# A nanobody against a polar, helical face of RusA

A protein surface rich in charged and amide side chains is already well served by water. A binder must replace the hydrogen bonds it displaces while finding enough nonpolar surface to bury. This was the problem posed by a largely helical site on the crossover junction endodeoxyribonuclease RusA, an enzyme that resolves Holliday junctions.

Target sequence: MKQYHLKLPWPPTNNTLFSVVNGRKIKSKKGRIFTEAVINQITKANQQFNLSGKLKIKIVANPPDLRKRDLDNLLKAPLDALTQSGVIADDSMFRSMSIDFGEKVKGGSLDITIWEIEDVH

Starting nanobody, 119 residues: EVQLVESGGGLVQPGGSLRLSCAASGRTSSIIMIGWFRQAPGQEREFVALIFFESGYTDYSDSAKGRFTISRDNAKNTVYLQMNSLKPEDTGVYFCAAKLYNGPRGLYWGQGTQVTVSS

Backbone model:
């Protein structure tokens, strides 16, 4: 089972990922900055794998401080960024997902592991 | 769909300069980022520099930092790579590549322009 390891910057929360403009949701400045940082990293490392089989993902969210946070509020931005950057073809490929808090680290980070559940056919 | 055309390559002596251009056409309003990559004979393609269209953020490989500058002319949908203090190790085919908003896959590539640094 092939594994892919990524370390991403700390994401915006679901409620800061979008702004409302003219009654419509658009990606916020924080959301755009996060997505650009991920695209930059993936492009520099040549990690546009376009994984398109059945996938499993594990996320360890290392927070930048000890403030109380809802863990599920940290999911949407990294999944969108993994798609936009070309690591995965689409987030609908995931069949199993887990997210856990890790250790406090300066600036925060996400430790991500992706598995292909089945071999490439 | 986006088309990218590189130009500005050529033969130059060590220590010289070149300015590469990447002209984008087609669905240019969807472009998030344009980057420059290079490939030397017998080697894998490697990252050189990139620029994000919305933020203007730029980044460079270690070998390019301090010698190369990436910039953009918004009016012409053209991205430039100013290469100074060129070394024989900079020899290769230089490609520009674009990442599009909501693109279904990786990067859109140009055909490349040859850069040769030799005495």
């Amino acid at each position: 089972m092939k594994q892919y390891h990524l370390k991403l910057p700390w994401p915006p929360t679901n409620n800061t990922l979008f702004s409302v403009v003219n009654g419509r949701k658009i990606k916020s400045k924080k959301g755009r900055i996060f997505t650009e940082a991920v695209i930059n990293q993936i492009t520099k490392a040549n990690q546009q794998f376009n994984l398109s089989g059945k996938l499993k993902i594990k996320i360890v969210a290392n927070p930048p401080d000890l403030r109380k946070r809802d863990l599920d509020n940290l999911l949407k931005a990294p999944l969108d960024a993994l798609t936009q950057s070309g690591v995965i073809a689409d987030d609908s490929m995931f069949r199993s997902m887990s997210i856990d808090f890790g250790e406090k680290v300066k600036g925060g980070s996400l430790d991500i592991t992706i598995w292909e559940i089945e071999d490439v056919h | 769909e986006v088309q990218l055309v590189e130009s500005g390559g050529g033969l130059v002596q060590p220590g010289g300069s070149l300015r590469l251009s990447c002209a984008a056409s087609g669905r240019t309003s969807s472009i998030i980022m344009i980057g420059w990559f290079r490939q030397a004979p017998g080697q894998e393609r490697e990252f050189v520099a990139l620029i994000f269209f919305e933020s203007g953020y730029t980044d460079y490989s270690d070998s390019a930092k301090g010698r190369f500058t990436i910039s953009r002319d918004n009016a012409k949908n053209t991205v430039y790579l100013q290469m100074n203090s060129l070394k024989p190790e900079d020899t290769g085919v230089y490609f520009c590549a674009a990442k599009l908003y909501n693109g279904p896959r990786g990067l859109y590539w140009g055909q490349g322009t040859q850069v040769t640094v030799s005495s």

Residues are numbered sequentially along each chain, without an antibody numbering scheme. Every structure and every verdict on binding came from computation rather than measurement.

In the starting model, the nanobody's CDR2 lay along the target's R32, E36, I39, N40, T43 and K44. Its M33 in CDR1 and framework F37 met target T43, framework F47 met target K44, and CDR3 reached target Q84 and S85. At each step a script introduced mutations into the parent sequence, meaning the best design up to that point.

## CDR2 and the target helix

The first step was F52R/D59A, both in CDR2. F52 had rested against target E36, I39 and N40, while D59 had formed a hydrogen bond with target N40 and a salt bridge with target K44. When modeled, the pair appeared to impair binding severely. No reliable arrangement of the complex emerged, so new contacts could not be read. Losing an aromatic face and a charge pair together was a plausible cause.

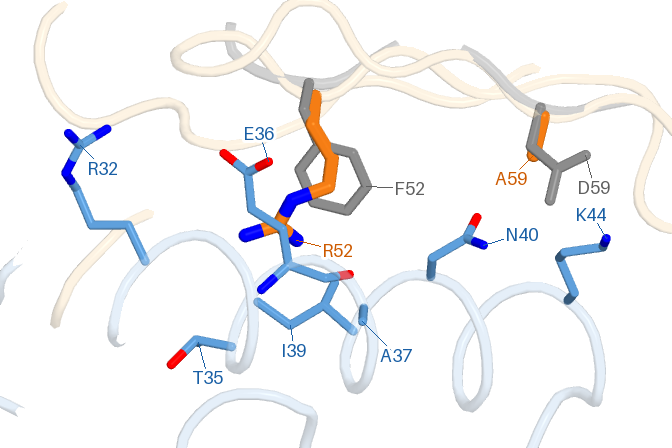
F52R/D59A laid onto the parent's pose near target E36, I39, N40 and K44, with old side chains gray, new ones orange and target residues blue. The close-ups each come from a single predicted structure, whose polar contacts are dashed; the description keeps to bonds found in a majority of the models.

D59E/Y101E lengthened the acid that engaged target N40 and K44, and replaced a CDR3 tyrosine that only grazed target Q84. According to the prediction, this variant bound worse than the parent sequence. E59 kept the salt bridge but lost the hydrogen bond to N40, and E101 remained peripheral. The extra methylene may have preserved the charge attraction while spoiling the more exacting geometry of a hydrogen bond.

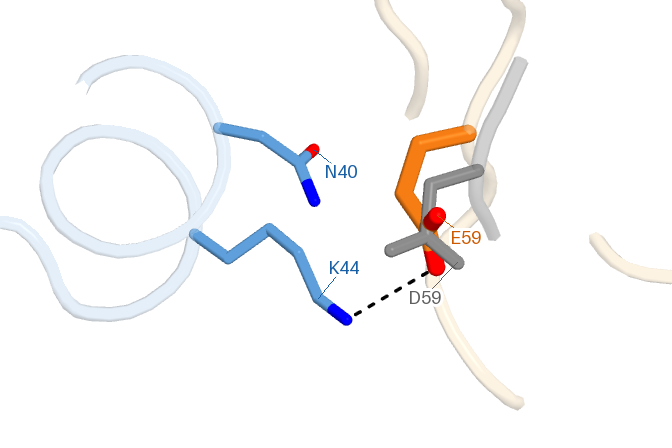
D59E beside target N40 and K44.

S55A/Y57D altered a CDR2 serine that had hydrogen-bonded to target E36 and a tyrosine that had brushed target N40. For this variant, the predicted strength of binding shrank. Neither new residue held a lasting contact. Alanine lacks the hydroxyl that served E36, and an aspartate near that glutamate may have added repulsion.

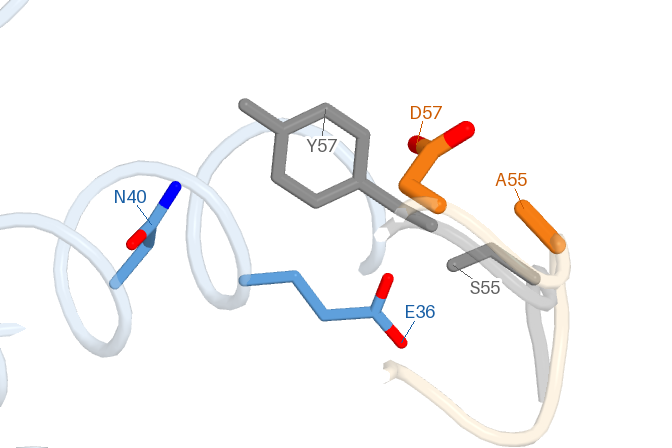
S55A/Y57D near target E36 and N40.

I32T/F52T put threonine in place of the CDR1 isoleucine touching target I39 and the phenylalanine spanning target E36, I39 and N40. In the model, this appeared to impair binding. T32 made only glancing contact, and T52 retained just E36. The backbone of nanobody residues 53 to 55 gained hydrogen bonds to E36, which apparently did not repay the lost nonpolar cover or D59's lost bond to target N40.

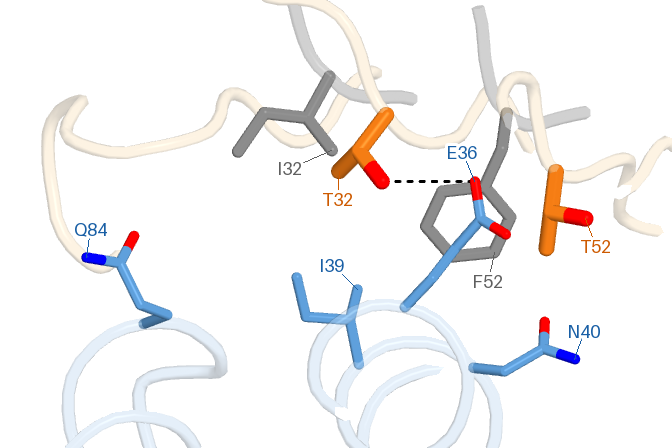
I32T/F52T with target E36, I39, N40 and Q84.

## CDR3 and the edges of the site

Y57T/G106P changed the tyrosine at the fringe of target N40 and a CDR3 glycine with no persistent target contact. The variant was predicted to bind better than the parent sequence, and it became the new parent. T57 hydrogen-bonded to target E36, P106 settled against target Q48 and N50, and the nanobody's L107 also reached Q48. Proline offers a nonpolar ring and restricts the backbone, so it may have steadied CDR3 against this target loop, although the gain could not be assigned to either mutation alone.

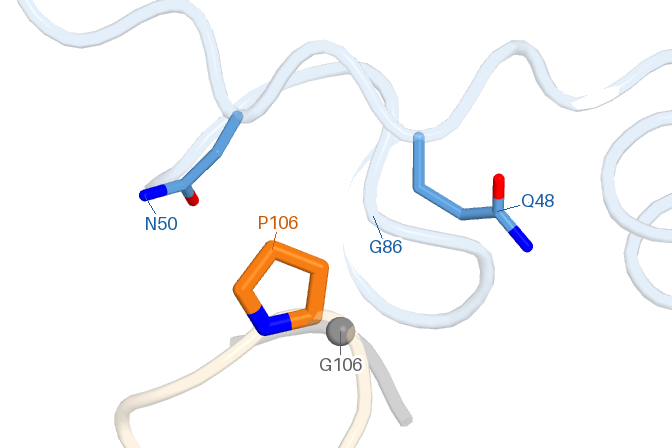
G106P with target Q48, N50 and G86.

T57Y/K99L restored the tyrosine, giving up threonine's bond to target E36, and replaced a CDR3 lysine that had touched target S85 and hydrogen-bonded to the backbone of target Q84. The computed strength of binding persisted at about the same level, and the parent was retained. L99 lay against target I39 and S85, while Y57 only skimmed E36 and N40. New hydrophobic contact may have offset the lost hydrogen bonds.

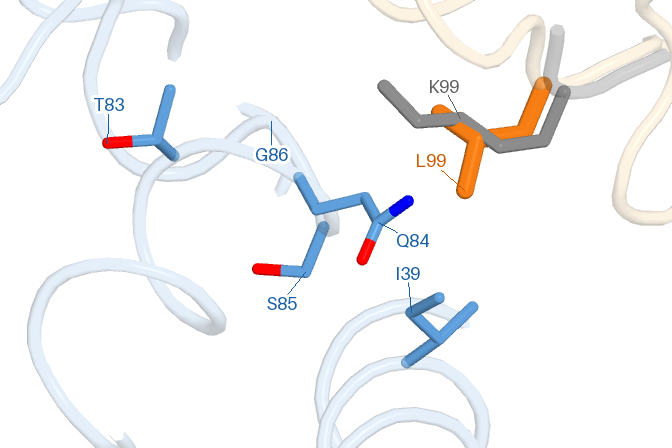
K99L among target I39, Q84 and S85.

D59H/Y101F replaced the aspartate bridging target N40 and K44 and removed the hydroxyl from a tyrosine that, in this parent, leaned on target Q84. Modeling suggested that the pair impaired binding. F101 kept its contact, whereas H59 merely touched N40, with neither the hydrogen bond nor the salt bridge. The missing carboxylate seemed the likelier cause, though T57 also lost its bond to target E36.

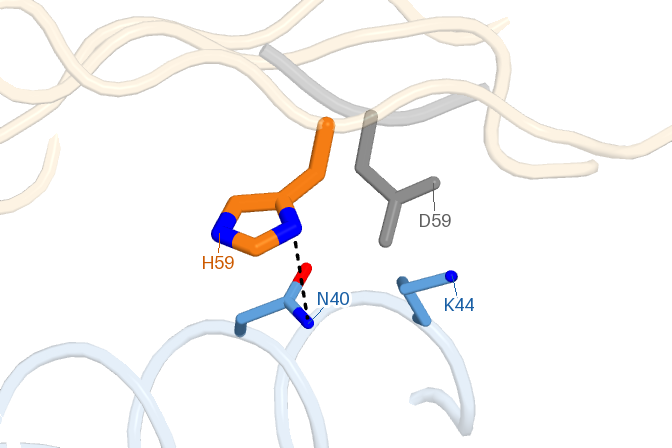
D59H beside target N40 and K44.

## The middle of the helical face

L50F/F52P changed the CDR2 leucine seated on target N40 and T43 and the phenylalanine over target E36, I39 and N40. According to the prediction, the variant bound far worse than the parent sequence. F50 extended to target K44, but P52 kept only E36, and the nanobody shifted, drawing its M33 and F47 away from T43. Added bulk at one position and lost bulk at the other probably upset the fit along the helix.

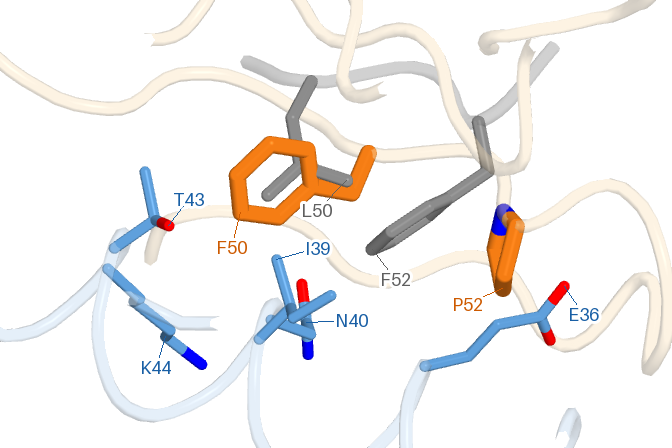
L50F/F52P along target E36, I39, N40, T43 and K44.

F52H/S55Y exchanged the same phenylalanine for a smaller, polar ring, and the serine bonded to target E36 for a large aromatic residue. Predicted binding strength fell steeply. The complex could not be modeled with confidence, leaving no contacts to interpret. Histidine might have covered target I39 poorly, and tyrosine could hardly have placed its hydroxyl where serine's had been.

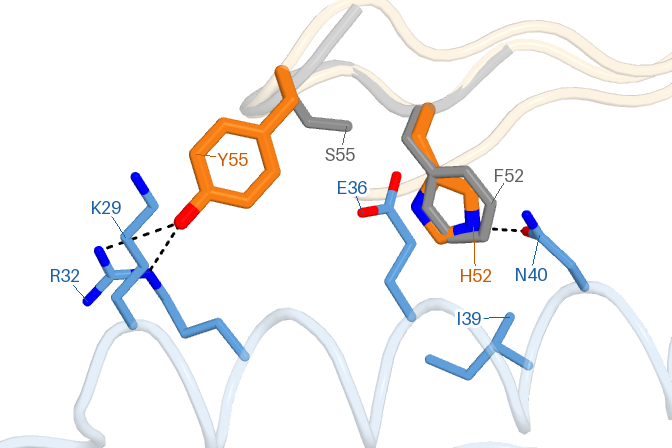
F52H/S55Y near target R32, E36, I39 and N40.

D59E/N102I again lengthened the acid facing target N40 and K44, this time replacing a CDR3 asparagine hydrogen-bonded to target Q84 as well. The modeled effect was a severe impairment of binding, and no dependable binding geometry was found. Isoleucine cannot reproduce an amide's hydrogen bond, so polar anchors may have been weakened on both sides of the interface at once.

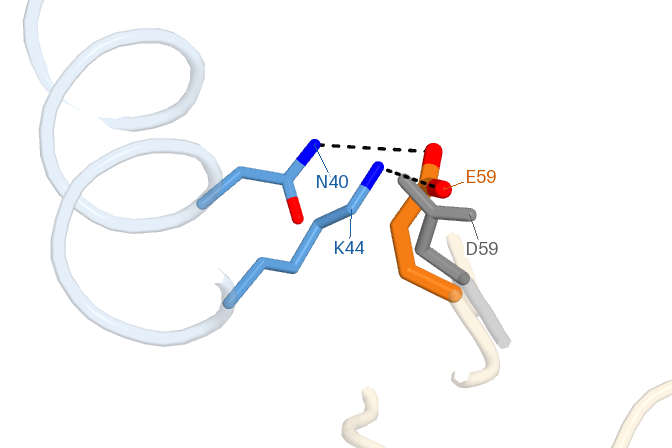
D59E with target N40 and K44.

## Nonpolar contacts and the Q84 region

L50V/P106L shortened the leucine on target N40 and T43 and replaced the proline against target Q48 and N50. This variant was predicted to bind worse than the parent sequence. V50 scarcely reached N40, L106 only grazed target N50 and G86, and the nanobody's M33 left T43. Both replacements were hydrophobic, which suggested that reach and shape mattered beyond nonpolar character.

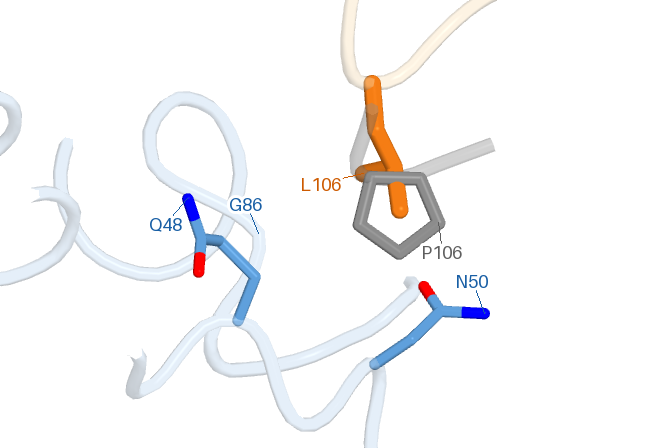
P106L near target Q48, N50 and G86.

K99L/P104T replaced the lysine engaging target Q84 and S85, along with a CDR3 proline that made no sustained target contact. For this variant, the predicted strength of binding grew, and it became the parent sequence. L99 rested on target I39, while the nanobody's I32 and L100 backbone engaged Q84. The hydrogen bonds from T57 to target E36 and from N102 to Q84 disappeared, and T104 stayed clear of the target.

Pairing leucine with isoleucine was chemically favorable, but K99L had brought no net gain alongside T57Y. Retaining T57, or altering the loop through P104T, may therefore have contributed.

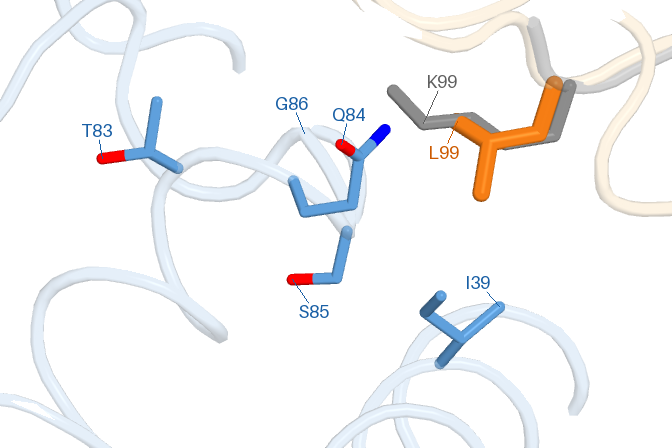
K99L with target I39, Q84 and S85.

T57I/Y101D changed two residues that now made only fleeting contact, with target E36 and Q84 respectively. In the model, it appeared to leave binding essentially unaffected, and the parent was kept. I57 remained marginal. D101 gained a hydrogen bond to Q84 as the L100 backbone lost its own, plausibly an even exchange.

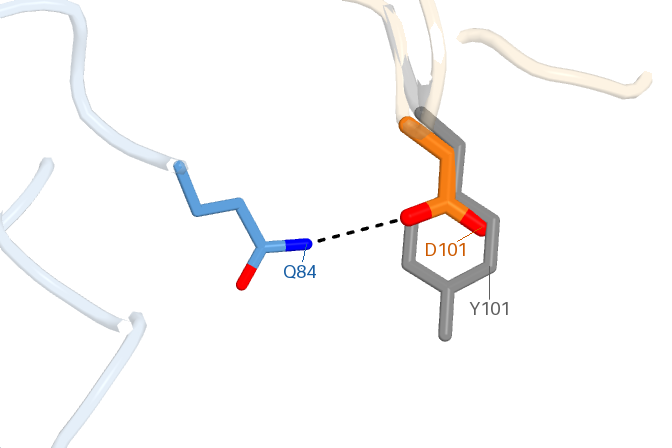
Y101D beside target Q84.

## Side-chain shape around I39 and N40

L50Q/F52L placed an amide where leucine had met target N40 and T43, and a leucine where phenylalanine had covered target E36, I39 and N40. According to the prediction, the variant bound far worse than the parent sequence. Q50 hydrogen-bonded to both the side chain and backbone of N40, while L52 lost touch with that residue and P106 left target Q48. The new bonds may not have repaid the cost of burying an amide and removing the ring.

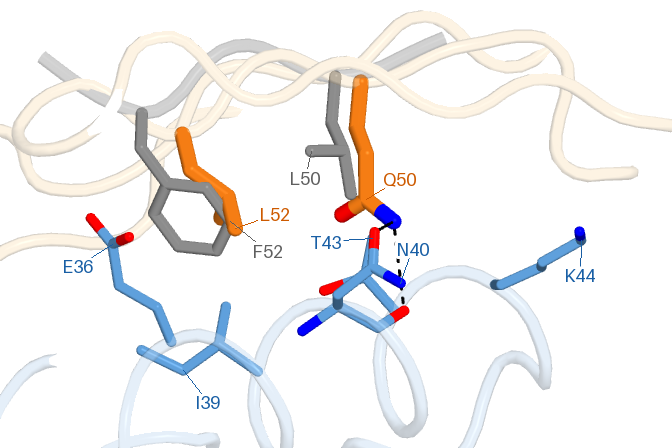
L50Q/F52L along target E36, I39, N40 and T43.

L99V/Y101P shortened the leucine on target I39 and put proline in place of the tyrosine at the edge of target Q84. The computed strength of binding shrank. V99 no longer reached I39, both new residues only brushed Q84, and the L100 backbone lost its hydrogen bond there. Valine was probably too short, and proline may have distorted the adjacent backbone.

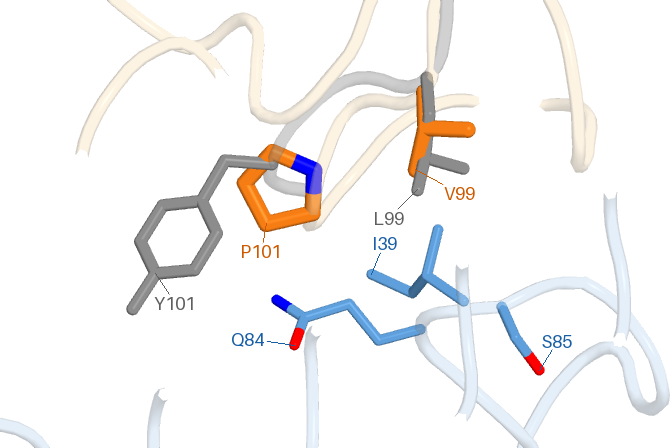
L99V/Y101P near target I39, Q84 and S85.

I32Q/F52Y made the isoleucine against target Q84 polar and added a hydroxyl to the ring over target E36, I39 and N40. When modeled, this appeared to impair binding greatly. Y52 hydrogen-bonded to the backbone of E36 and N40, but Q32 made little contact, and the bonds from S55 to E36 and from L100 to Q84 were lost. Accommodating the hydroxyl may have displaced neighboring interactions.

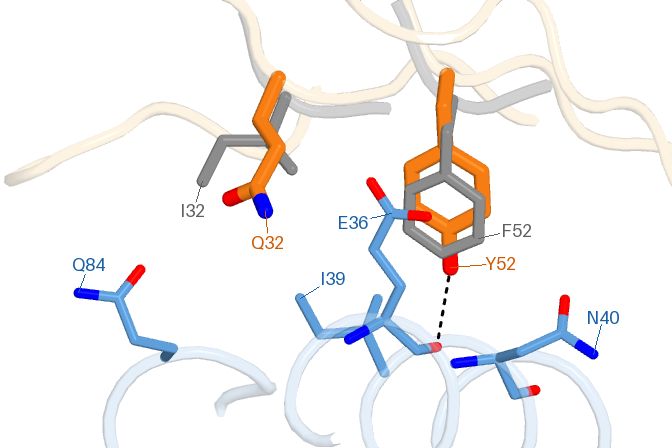
I32Q/F52Y with target E36, I39, N40 and Q84.

F52Y/P106E combined the same change to that phenylalanine with an acid in place of the proline on target Q48 and N50. The variant was predicted to bind far worse than the parent sequence, and no trustworthy complex was obtained. Contacts thus offered no explanation, although the shared tyrosine and the loss of proline's rigidity were both plausible causes.

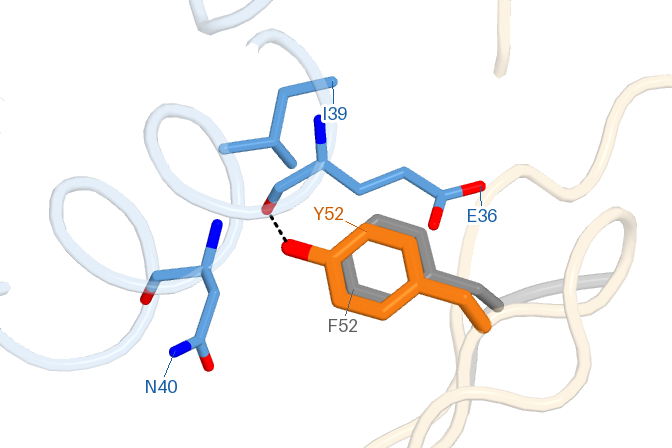
F52Y near target E36, I39 and N40.

## The assembled interface

The best design carried Y57T/K99L/P104T/G106P. It had a confidently modeled interface and was predicted to bind far better than the starting nanobody.

Final sequence: EVQLVESGGGLVQPGGSLRLSCAASGRTSSIIMIGWFRQAPGQEREFVALIFFESGTTDYSDSAKGRFTISRDNAKNTVYLQMNSLKPEDTGVYFCAALLYNGTRPLYWGQGTQVTVSS

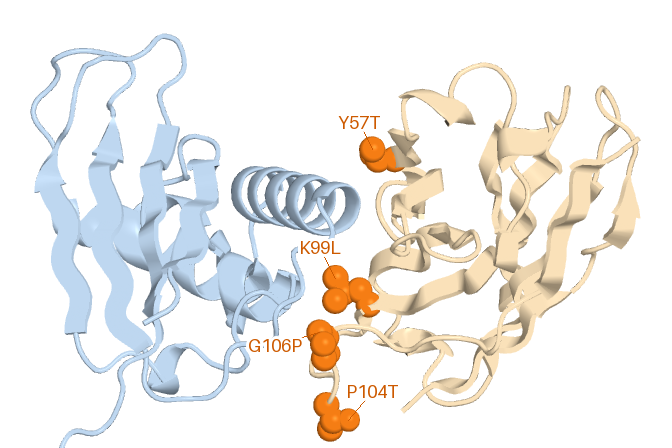
The whole final complex, with the target pale blue, the nanobody pale orange and side chains that differ from the start as orange spheres.

Because mutations came in pairs, the preferences at single positions remained inferences. The predictions favored a nonpolar center on the binder: F52 across target E36, I39 and N40, L50 on target N40 and T43, and M33, F37 and F47 around T43. Every variant that altered position 50 or 52 fared worse, even when it gained hydrogen bonds.

Around that center, the models favored short polar side chains, with D59 serving target N40 and K44 and S55 serving target E36, while E54 kept a salt bridge to target R32. In CDR3 they favored a leucine at 99 long enough to reach target I39 and a proline at 106 against target Q48 and N50. Target Q84 was met by I32 and the L100 backbone. Positions 57 and 101 tolerated some variation, and the role of T104 was unexplained.

The predictions argued against resizing the central side chains or making them polar, lengthening or neutralizing the acid at 59, and giving up the serine at 55 or the proline at 106.